Designing a minibinder against the methanogenesis marker protein Mmp4/MtxX

Target, archaeal Mmp4/MtxX: MSGDLPDVRVGIGRGSDVGNVERSVLAMEGRDIRIYDDPNELVSDLVSGRIDAAVRGDMSSSMLLPILKKGLGVKGLERVAFMEPQGGKLIILSPVGIDEGWTEDQRYDLAVRSARLARKVGMGDRIAVMSGGRCEDVGRCKAVDRSIESARAIVKRLVADGYDAYHSQILIEDAVREADIIIAPEGITGNIIFRTMHLVGGAKALGAPVVNSDRVFIDTSRAKTDYRDSLALAMRLSEE

Starting binder: HDDSSSEMDELFAEIFIEIMKLREEAKANNDGDDDDDEFDEEFLSRAKKIALEFLAKFARRGGADVDEIEDAFYDFFFS

Here is the predicted structure of the unmutated complex.
């Protein structure tokens, strides 16, 4: 990712004075990176094309994301999270927003968009579609049964469309080992998986690109102290 | 493999059931309003509590500092 990065214009948000954004930008000396304090200016430059990609950095999400939604012309953001488990490979996990991925069509769409991004960054594109339970548990709970049927339907559709996909049930540890892209049963479960892997398991969280826009925007956690991987991801995703 | 791997799958299945229960309650309180793209503040607050409770369970099993996780979680949970 790092040694072959394209020469693109990237903006990154600054919302605190702890210096993590500044240190990250300094560590990428020679790259065209601009630090923004004003979320309106960051979004305006992204939408107008004055910058090719944007990273939230440590800007307040409650301030930035509404401005971003309006600037992108979307009712809600759809995001996929790039993560690197300790001792593991780069993976994509989605949905990670609690209001994302609640319909079968939304989860199918996240899988397809994740596969496109995986190819762009040179990773594998095998898709694990999760459900809220195991197949051996069918009959225990109607919501779980519906989740299993939905995951099967998504897999069937993905395979028919030429993707390498399988139903991974609720078996997250197996999915992390076996797949490159993991589709959670809905946004709250996906968020909990993301938080558990990152905050408990020590997985690196590179960032969460918005995938329902033609602009490159990478969402980042304020828990993050080094933004070099998020900036590199933004540069890679901006490449033609 | 060990029982902790099996316990993780069971815990996530339990989480899913609690989330679906919360969603069903939210739908009942909306009286069939057709704007499913907007989650109300009560739903989001309860979803955050569920997520934090389960993260704390995972943190205790992994030996992580629950207070550190709560602080980081507060900032990043859906924005």
């Amino acid at each position: 990712m790092s040694g072959d990065l394209p020469d693109v214009r990237v903006g990154i948000g600054r919302g605190s004075d702890v210096g993590n954004v500044e240190r990250s930008v300094l560590a990428m000396e020679g790259r065209d990176i601009r630090i923004y304090d004003d979320p309106n200016e960051l979004v305006s430059d992204l939408v107008s094309g004055r910058i090719d990609a944007a990273v939230r950095g440590d800007m307040s999400s409650s301030m930035l994301l509404p401005i971003l939604k309006k600037g992108l012309g979307v009712k809600g953001l759809e995001r996929v999270a790039f993560m690197e488990p300790q001792g593991g490979k780069l993976i994509i996990l989605s949905p990670v927003g609690i209001d994302e991925g609640w319909t079968e069509d939304q989860r199918y769409d996240l899988a397809v968009r994740s596969a496109r991004l995986a190819r762009k960054v040179g990773m594998g594109d095998r898709i694990a579609v999760m459900s809220g339970g195991r197949c051996e548990d069918v009959g225990r709970c109607k919501a779980v049964d519906r989740s299993i049927e939905s995951a099967r339907a998504i897999v069937k559709r993905l395979v028919a469309d030429g993707y390498d996909a399988y139903h991974s049930q609720i078996l997250i540890e197996d999915a992390v080992r076996e797949a490159d892209i993991i589709i959670a049963p809905e946004g709250i479960t996906g968020n909990i998986i993301f938080r558990t892997m990152h905050l408990v398991g020590g997985a690196k969280a590179l960032g969460a690109p918005v995938v329902n826009s033609d602009r490159v925007f990478i969402d980042t956690s304020r828990a993050k102290t080094d933004y070099r991987d998020s900036l590199a991801l933004a540069m890679r995703l901006s490449e033609e | 493999h060990d029982d902790s791997s099996s316990e993780m799958d069971e815990l996530f299945a339990e989480i899913f059931i609690e989330i679906m229960k919360l969603r069903e309650e939210a739908k009942a309180n909306n009286d069939g309003d057709d704007d499913d793209d907007e989650f109300d503040e009560e739903f989001l607050s309860r979803a955050k509590k569920i997520a934090l409770e389960f993260l704390a369970k995972f943190a205790r099993r992994g030996g992580a500092d629950v207070d550190e996780i709560e602080d980081a979680f507060y900032d990043f949970f859906f924005s």

All structures and binding outcomes described here come from computation, and none has been measured.

1. The opening round changes binder Ala13 to Gln and Ala59 to Gly, and our model estimates that binding is unchanged. In the first helix, Ala13 only grazes target Gly132 and Ile170, whereas glutamine reaches Gly133, rests on Ile170 and hydrogen-bonds to Asp137. Position 59, in the second helix, skims target Val200 either way. The added hydrogen bond brings no evident net benefit, and the starting design remains the baseline.

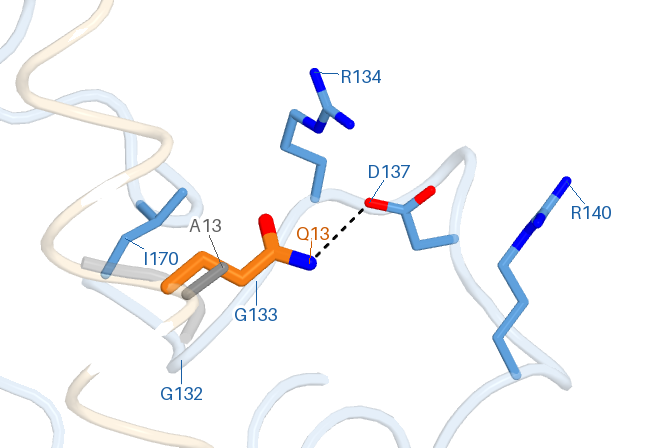
Ala13 to Gln near target Gly133, Asp137 and Ile170, with the old side chain gray, the new one orange and target residues blue. Each close-up shows one of several predicted models, with close polar atoms joined by dashes; the discussion ignores those that don't recur across predictions.

2. With Phe58 to Gln, Ala72 to Phe and Phe76 to Thr installed, the binder is predicted to prove equivalent. Gln58 gives up packing on target Thr196, and Thr76 leaves Arg195 and Ser221. In the third helix, Phe72 extends from target Leu199 to His198, Ser221 and Ala223, so one new ring may offset the two removed. The baseline stands.

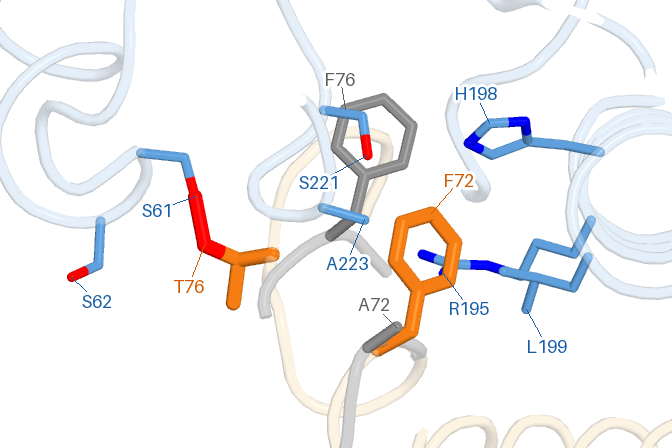
Phe76 to Thr and Ala72 to Phe, with target Arg195, His198, Leu199, Ser221 and Ala223.

3. The variant carrying Asp9 to Leu, Arg23 to Val and Ser79 to Tyr loses predicted affinity and is set aside. Leu9 still lies against target Leu171, Val23 still meets Trp102, and the binder's terminal Tyr79 makes only glancing contacts. Binder Phe39 parts from target Asp99, but the contacts do little to explain the decline.

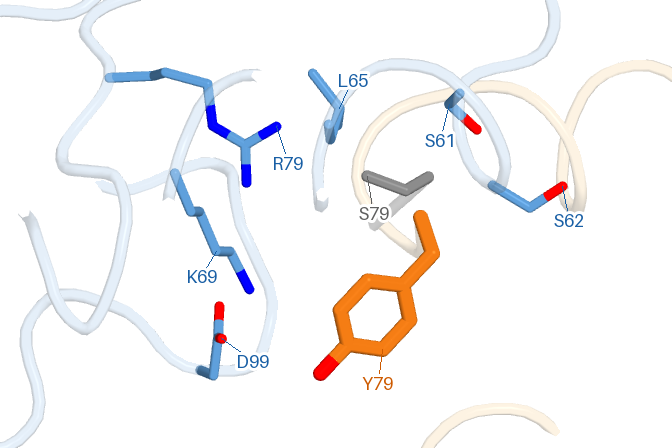
Ser79 to Tyr among target Ser61, Ser62, Leu65, Lys69, Arg79 and Asp99.

4. Pairing Arg23 to Val with Phe39 to Tyr gives a variant predicted to bind less avidly than the baseline, which is retained. Tyr39, in a loop, keeps target Trp102 but loses Asp99. Both rounds containing Val23 fare worse, which suggests that arginine's long, cationic side chain suits the tryptophan ring better than valine does, although the change is never tested alone.

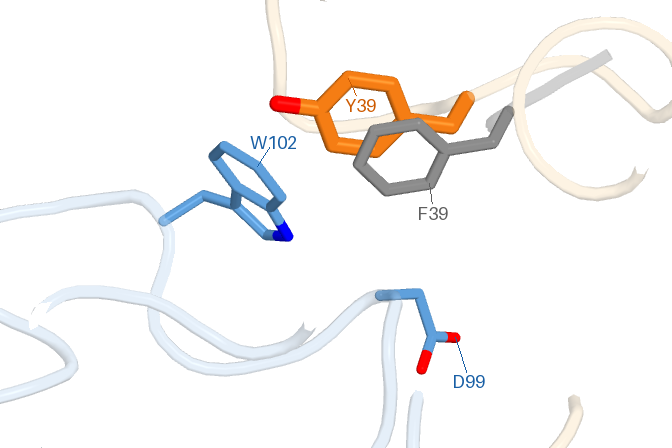
Phe39 to Tyr beside target Asp99 and Trp102.

5. What is modeled here is Glu10 to Asp with Phe16 to Leu, and the pair appears to impair binding. Position 10 has no lasting target contact in either form. Phe16, in the first helix, spans target Gly132, Ala143, Val144, Ser147 and Pro185, and leucine misses the last two. Binder Phe12 also slips off target Ile172 and Ile192. Poorer filling around position 16 is the likelier cause, and neither change is kept.

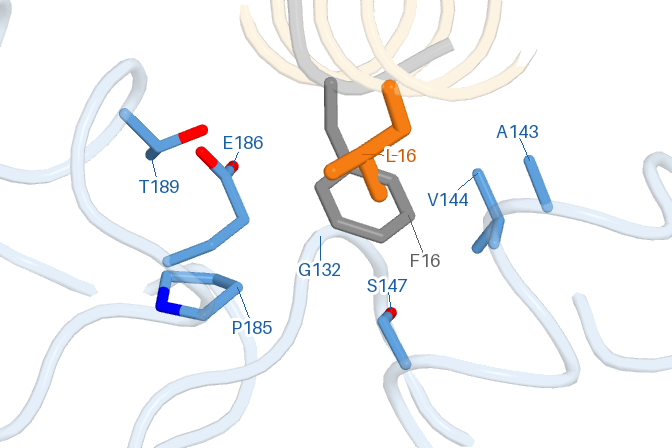
Phe16 to Leu against target Gly132, Ala143, Val144, Ser147 and Pro185.

6. For Phe16 to Ala with Phe76 to Arg, our model estimates sharply diminished binding. No reliable bound arrangement emerges, so the new contacts cannot be read. Alanine presumably leaves the Phe16 site largely empty, while Arg76 would put positive charge near target Arg195, where the old ring lay. Either could contribute, and both are discarded.

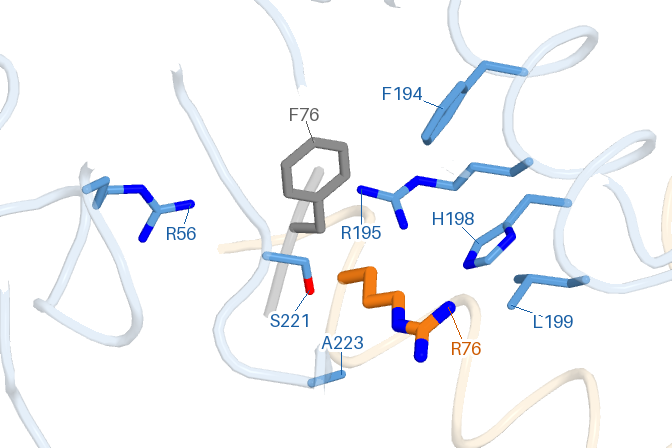
Phe76 to Arg, with target Phe194, Arg195, His198 and Ser221.

7. With Phe12 to Tyr, Ala72 to Phe and Phe73 to Tyr in place, the binder is expected to match the baseline. Tyr12 keeps target Ile170, Ile172 and Ile193, trading contact with Ile192 for a hydrogen bond to Thr196. Phe72 again covers more of the target than alanine, and Tyr73 stays on target Arg195. The hydroxyls seem tolerated, but nothing is carried forward.

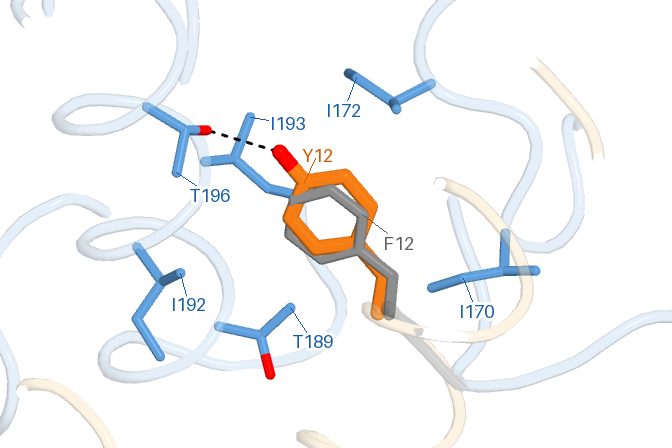
Phe12 to Tyr among target Ile170, Ile172, Ile192, Ile193 and Thr196.

8. The Asp37 to Glu and Ile69 to Tyr variant keeps its predicted affinity. Glu37, in a loop, only brushes target Thr103. Tyr69, in the third helix, preserves isoleucine's packing on target Leu199 and adds a hydrogen bond to its backbone. Such a bond may merely replace one to water, and the baseline is unaltered.

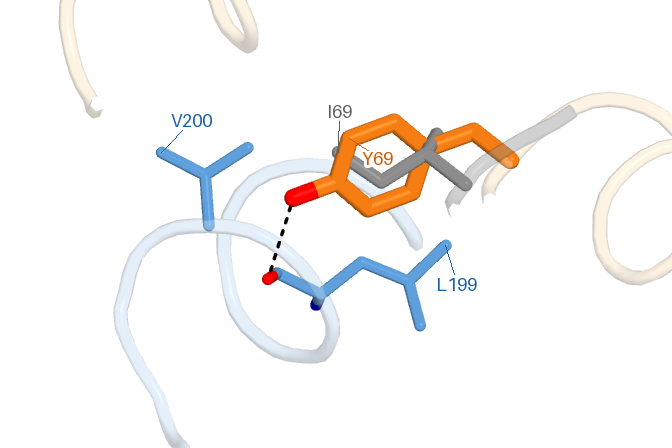
Ile69 to Tyr next to target Leu199 and Val200.

9. Combining Phe16 to His with Asp75 to Glu is expected to make the binder less avid than the baseline. The smaller, more polar ring retains only target Gly132 and Ser147, and binder Met20 loses target Glu186. Glu75 exchanges a hydrogen bond to the backbone of target Arg222 for a salt bridge with Arg56. Lost nonpolar packing plausibly outweighs that ion pair, and the variant is dropped.

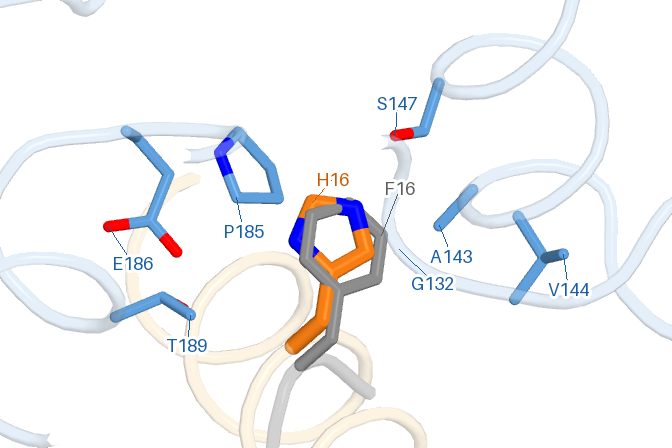
Phe16 to His, with target Gly132, Ala143, Val144, Ser147 and Pro185.

10. This round models Phe16 to His, Phe58 to Gln and Phe76 to Glu, which together appear to weaken predicted binding. His16 hydrogen-bonds to target Glu186 but again abandons Ala143 and Val144. Gln58 leaves target Thr196, and Glu76 swaps packing on Arg195 and Ser221 for a backbone hydrogen bond to Ser61. With three phenylalanines replaced, no one change can be blamed, and none is adopted.

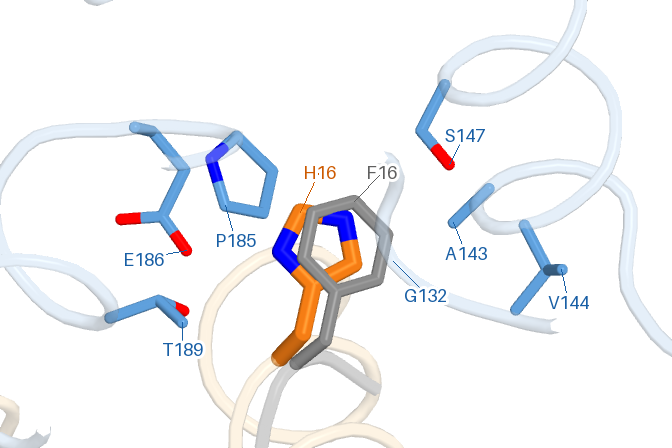
Phe16 to His near target Gly132, Ala143, Val144 and Glu186.

11. Our model estimates that Ala13 to Gln, Leu44 to Val and Ala51 to Met jointly boost binding. In the second helix, Ala51 touches only target Ile192, whereas the long, flexible methionine also reaches Ile98, Ile188 and Asn191. Val44 largely withdraws from target Ile98, and Gln13 lies on Gly133 and Val144. Filling the greasy patch at position 51 is an attractive explanation, though no variant isolates it. All three changes enter the new baseline.

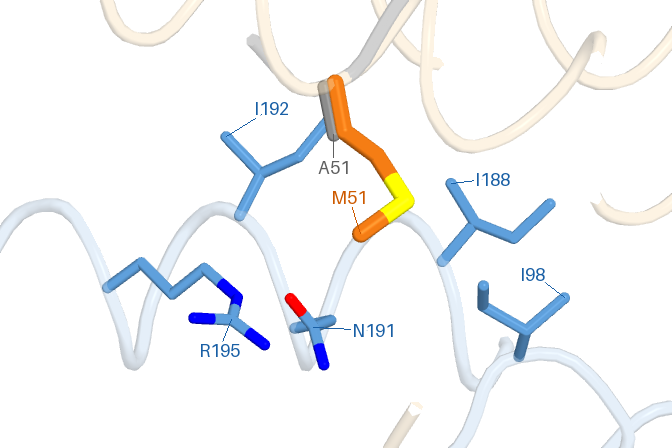
Ala51 to Met among target Ile98, Ile188, Asn191 and Ile192.

12. With Met20 to Gln and Phe77 to Leu installed, the binder is predicted to be equivalent to this baseline, which stays. Gln20, in the first helix, loses target Trp102 but hydrogen-bonds to Glu186. Phe77, in the binder's tail, now lies on target Phe194, Thr220 and Ser221, with a backbone hydrogen bond to Arg195. Leucine settles on target Ile98 instead, suggesting that the tail has alternative resting places.

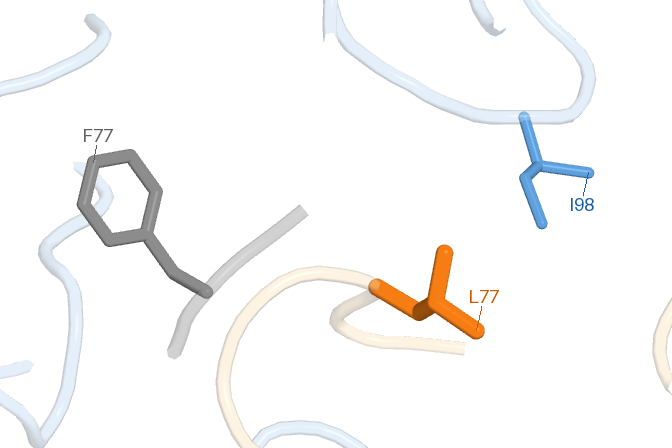
Phe77 to Leu near target Ile98, with the old binder superimposed on the new pose.

13. The Ile69 to Leu and Phe77 to Trp variant holds its computed affinity. Leu69 covers target Leu199 as its isomer does. Trp77 keeps target Phe194 but shifts from Thr220 and Ser221 toward Arg79, Val96, Ala208 and Asp219, giving up the hydrogen bond to Arg195. The larger ring seems to swap one surface for another, and the baseline is kept.

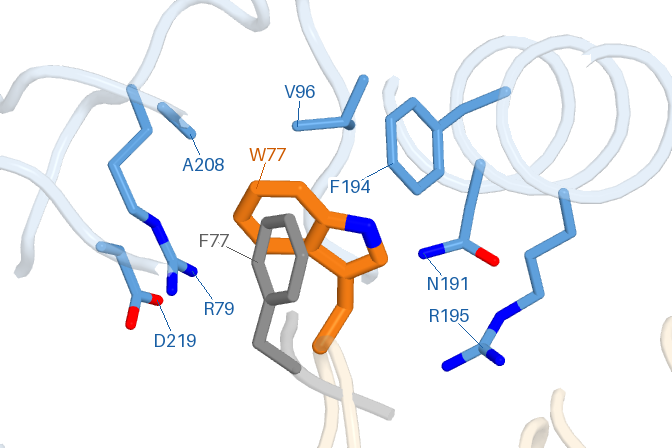
Phe77 to Trp against target Arg79, Val96, Phe194, Ala208 and Asp219.

14. The variant with Phe58 to Leu and Phe73 to Asp is expected to bind about as well as the baseline. Leu58 maintains packing on target Thr196. Asp73, in the third helix, surrenders packing and a backbone hydrogen bond with target Arg195 but forms a salt bridge with Arg222. Charge pairing may compensate for the ring in this basic region. Neither change is retained.

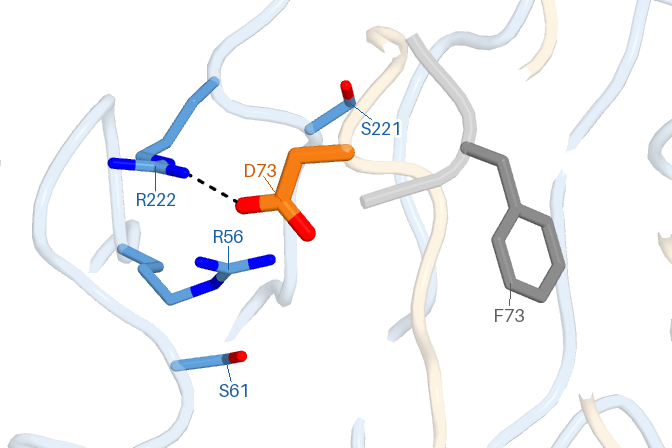
Phe73 to Asp near target Arg56 and Arg222, with the old binder overlaid on the new pose.

15. Modeled next are Phe16 to His, Phe76 to Ile and Phe78 to Thr, which appear to leave binding unaffected. This time His16 keeps target Gly132, Ala143, Val144 and Ser147 and hydrogen-bonds to the Ala143 backbone, which may explain why it is tolerated. Ile76 stays on target Arg195, while Thr78 forfeits Arg79, Val96, Phe194 and Ala208 with no apparent net cost. The baseline does not change.

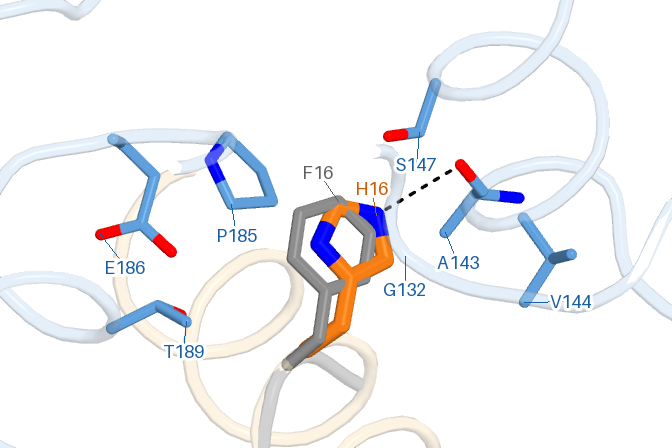
Phe16 to His alongside target Gly132, Ala143, Val144 and Ser147.

16. For Ile15 to Leu with Phe77 to Tyr, our model estimates stronger binding. Leu15, in the first helix, rests on target Ile192 as before. Tyr77 preserves the phenylalanine's contacts, adds target Ala205 and hydrogen-bonds to the backbone of Ser221, while binder Phe76 gains target Ala223. Unlike leucine or tryptophan, tyrosine seems to secure the ring's existing position, although Leu15 may share the credit. Both changes join the baseline.

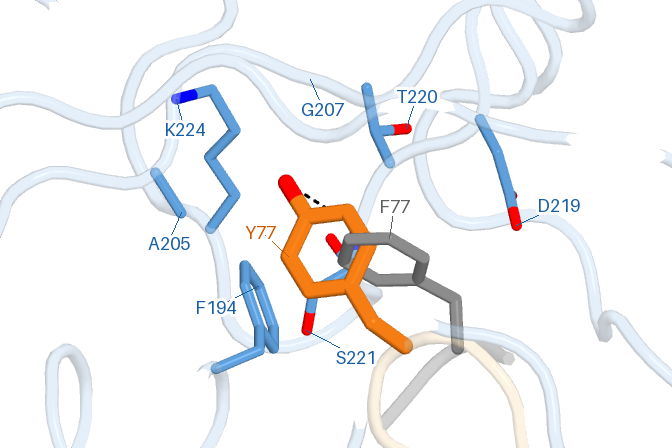
Phe77 to Tyr with target Phe194, Ala205, Thr220 and Ser221.

17. With Ala59 to Arg and Asp75 to His installed, the binder is predicted to prove inferior, and the baseline is retained. Arg59 loses alanine's slight touch on target Val200, and His75, like the aspartate, only skirts Arg222. Elsewhere, binder Ser5 loses its hydrogen bond to target Glu173, and binder Lys48 and Leu55 part from target Ile98 and Arg195. A more positive binder may suit the nearby target arginines poorly, but the local contacts leave the cause open.

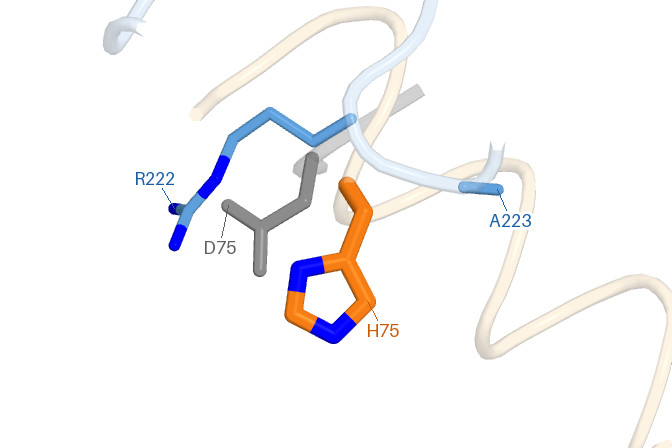
Asp75 to His beside target Arg222 and Ala223.

The best design is that of round 16, carrying Gln13, Leu15, Val44, Met51 and Tyr77. It has a confidently modeled interface and is predicted to bind far better than the starting design.

Final binder: HDDSSSEMDELFQELFIEIMKLREEAKANNDGDDDDDEFDEEFVSRAKKIMLEFLAKFARRGGADVDEIEDAFYDFYFS

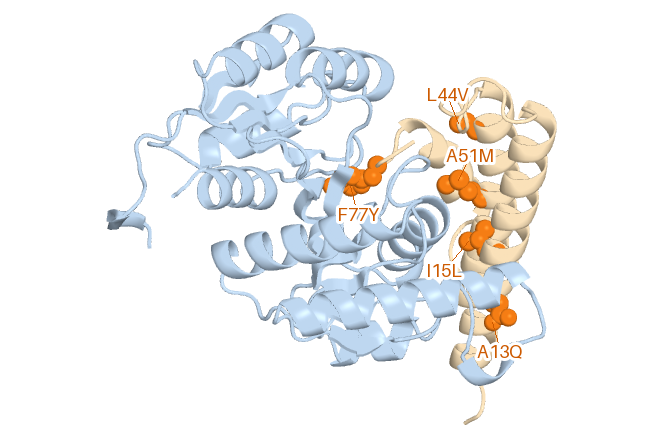
The final complex, with the target pale blue, the binder pale orange and side chains that differ from the start as orange spheres.

The predictions favor a broad nonpolar face on the binder's first two helices. Position 12 suits an aromatic ring against target Ile170, Ile172 and Ile193. Position 16 is most dependably phenylalanine, covering target Ala143, Val144 and Pro185. Arg23 and Phe39 are best left on target Trp102. The favored design also sets leucine at 15 on target Ile192 and methionine at 51 across Ile98, Ile188 and Ile192. In the tail, it places tyrosine at 77, packing on target Phe194 and bonding to the Ser221 backbone. Binder positions 58, 69, 72 and 73 appear more permissive.

Because the changes come in groups, the cautions are provisional. The predictions disfavor leucine or alanine at 16, and histidine there when it loses the nonpolar contacts. They also count against valine at 23 and added positive charge facing the target's arginines. Extra hydrogen bonds and salt bridges often bring no predicted gain, and they look most useful where the packing around them survives.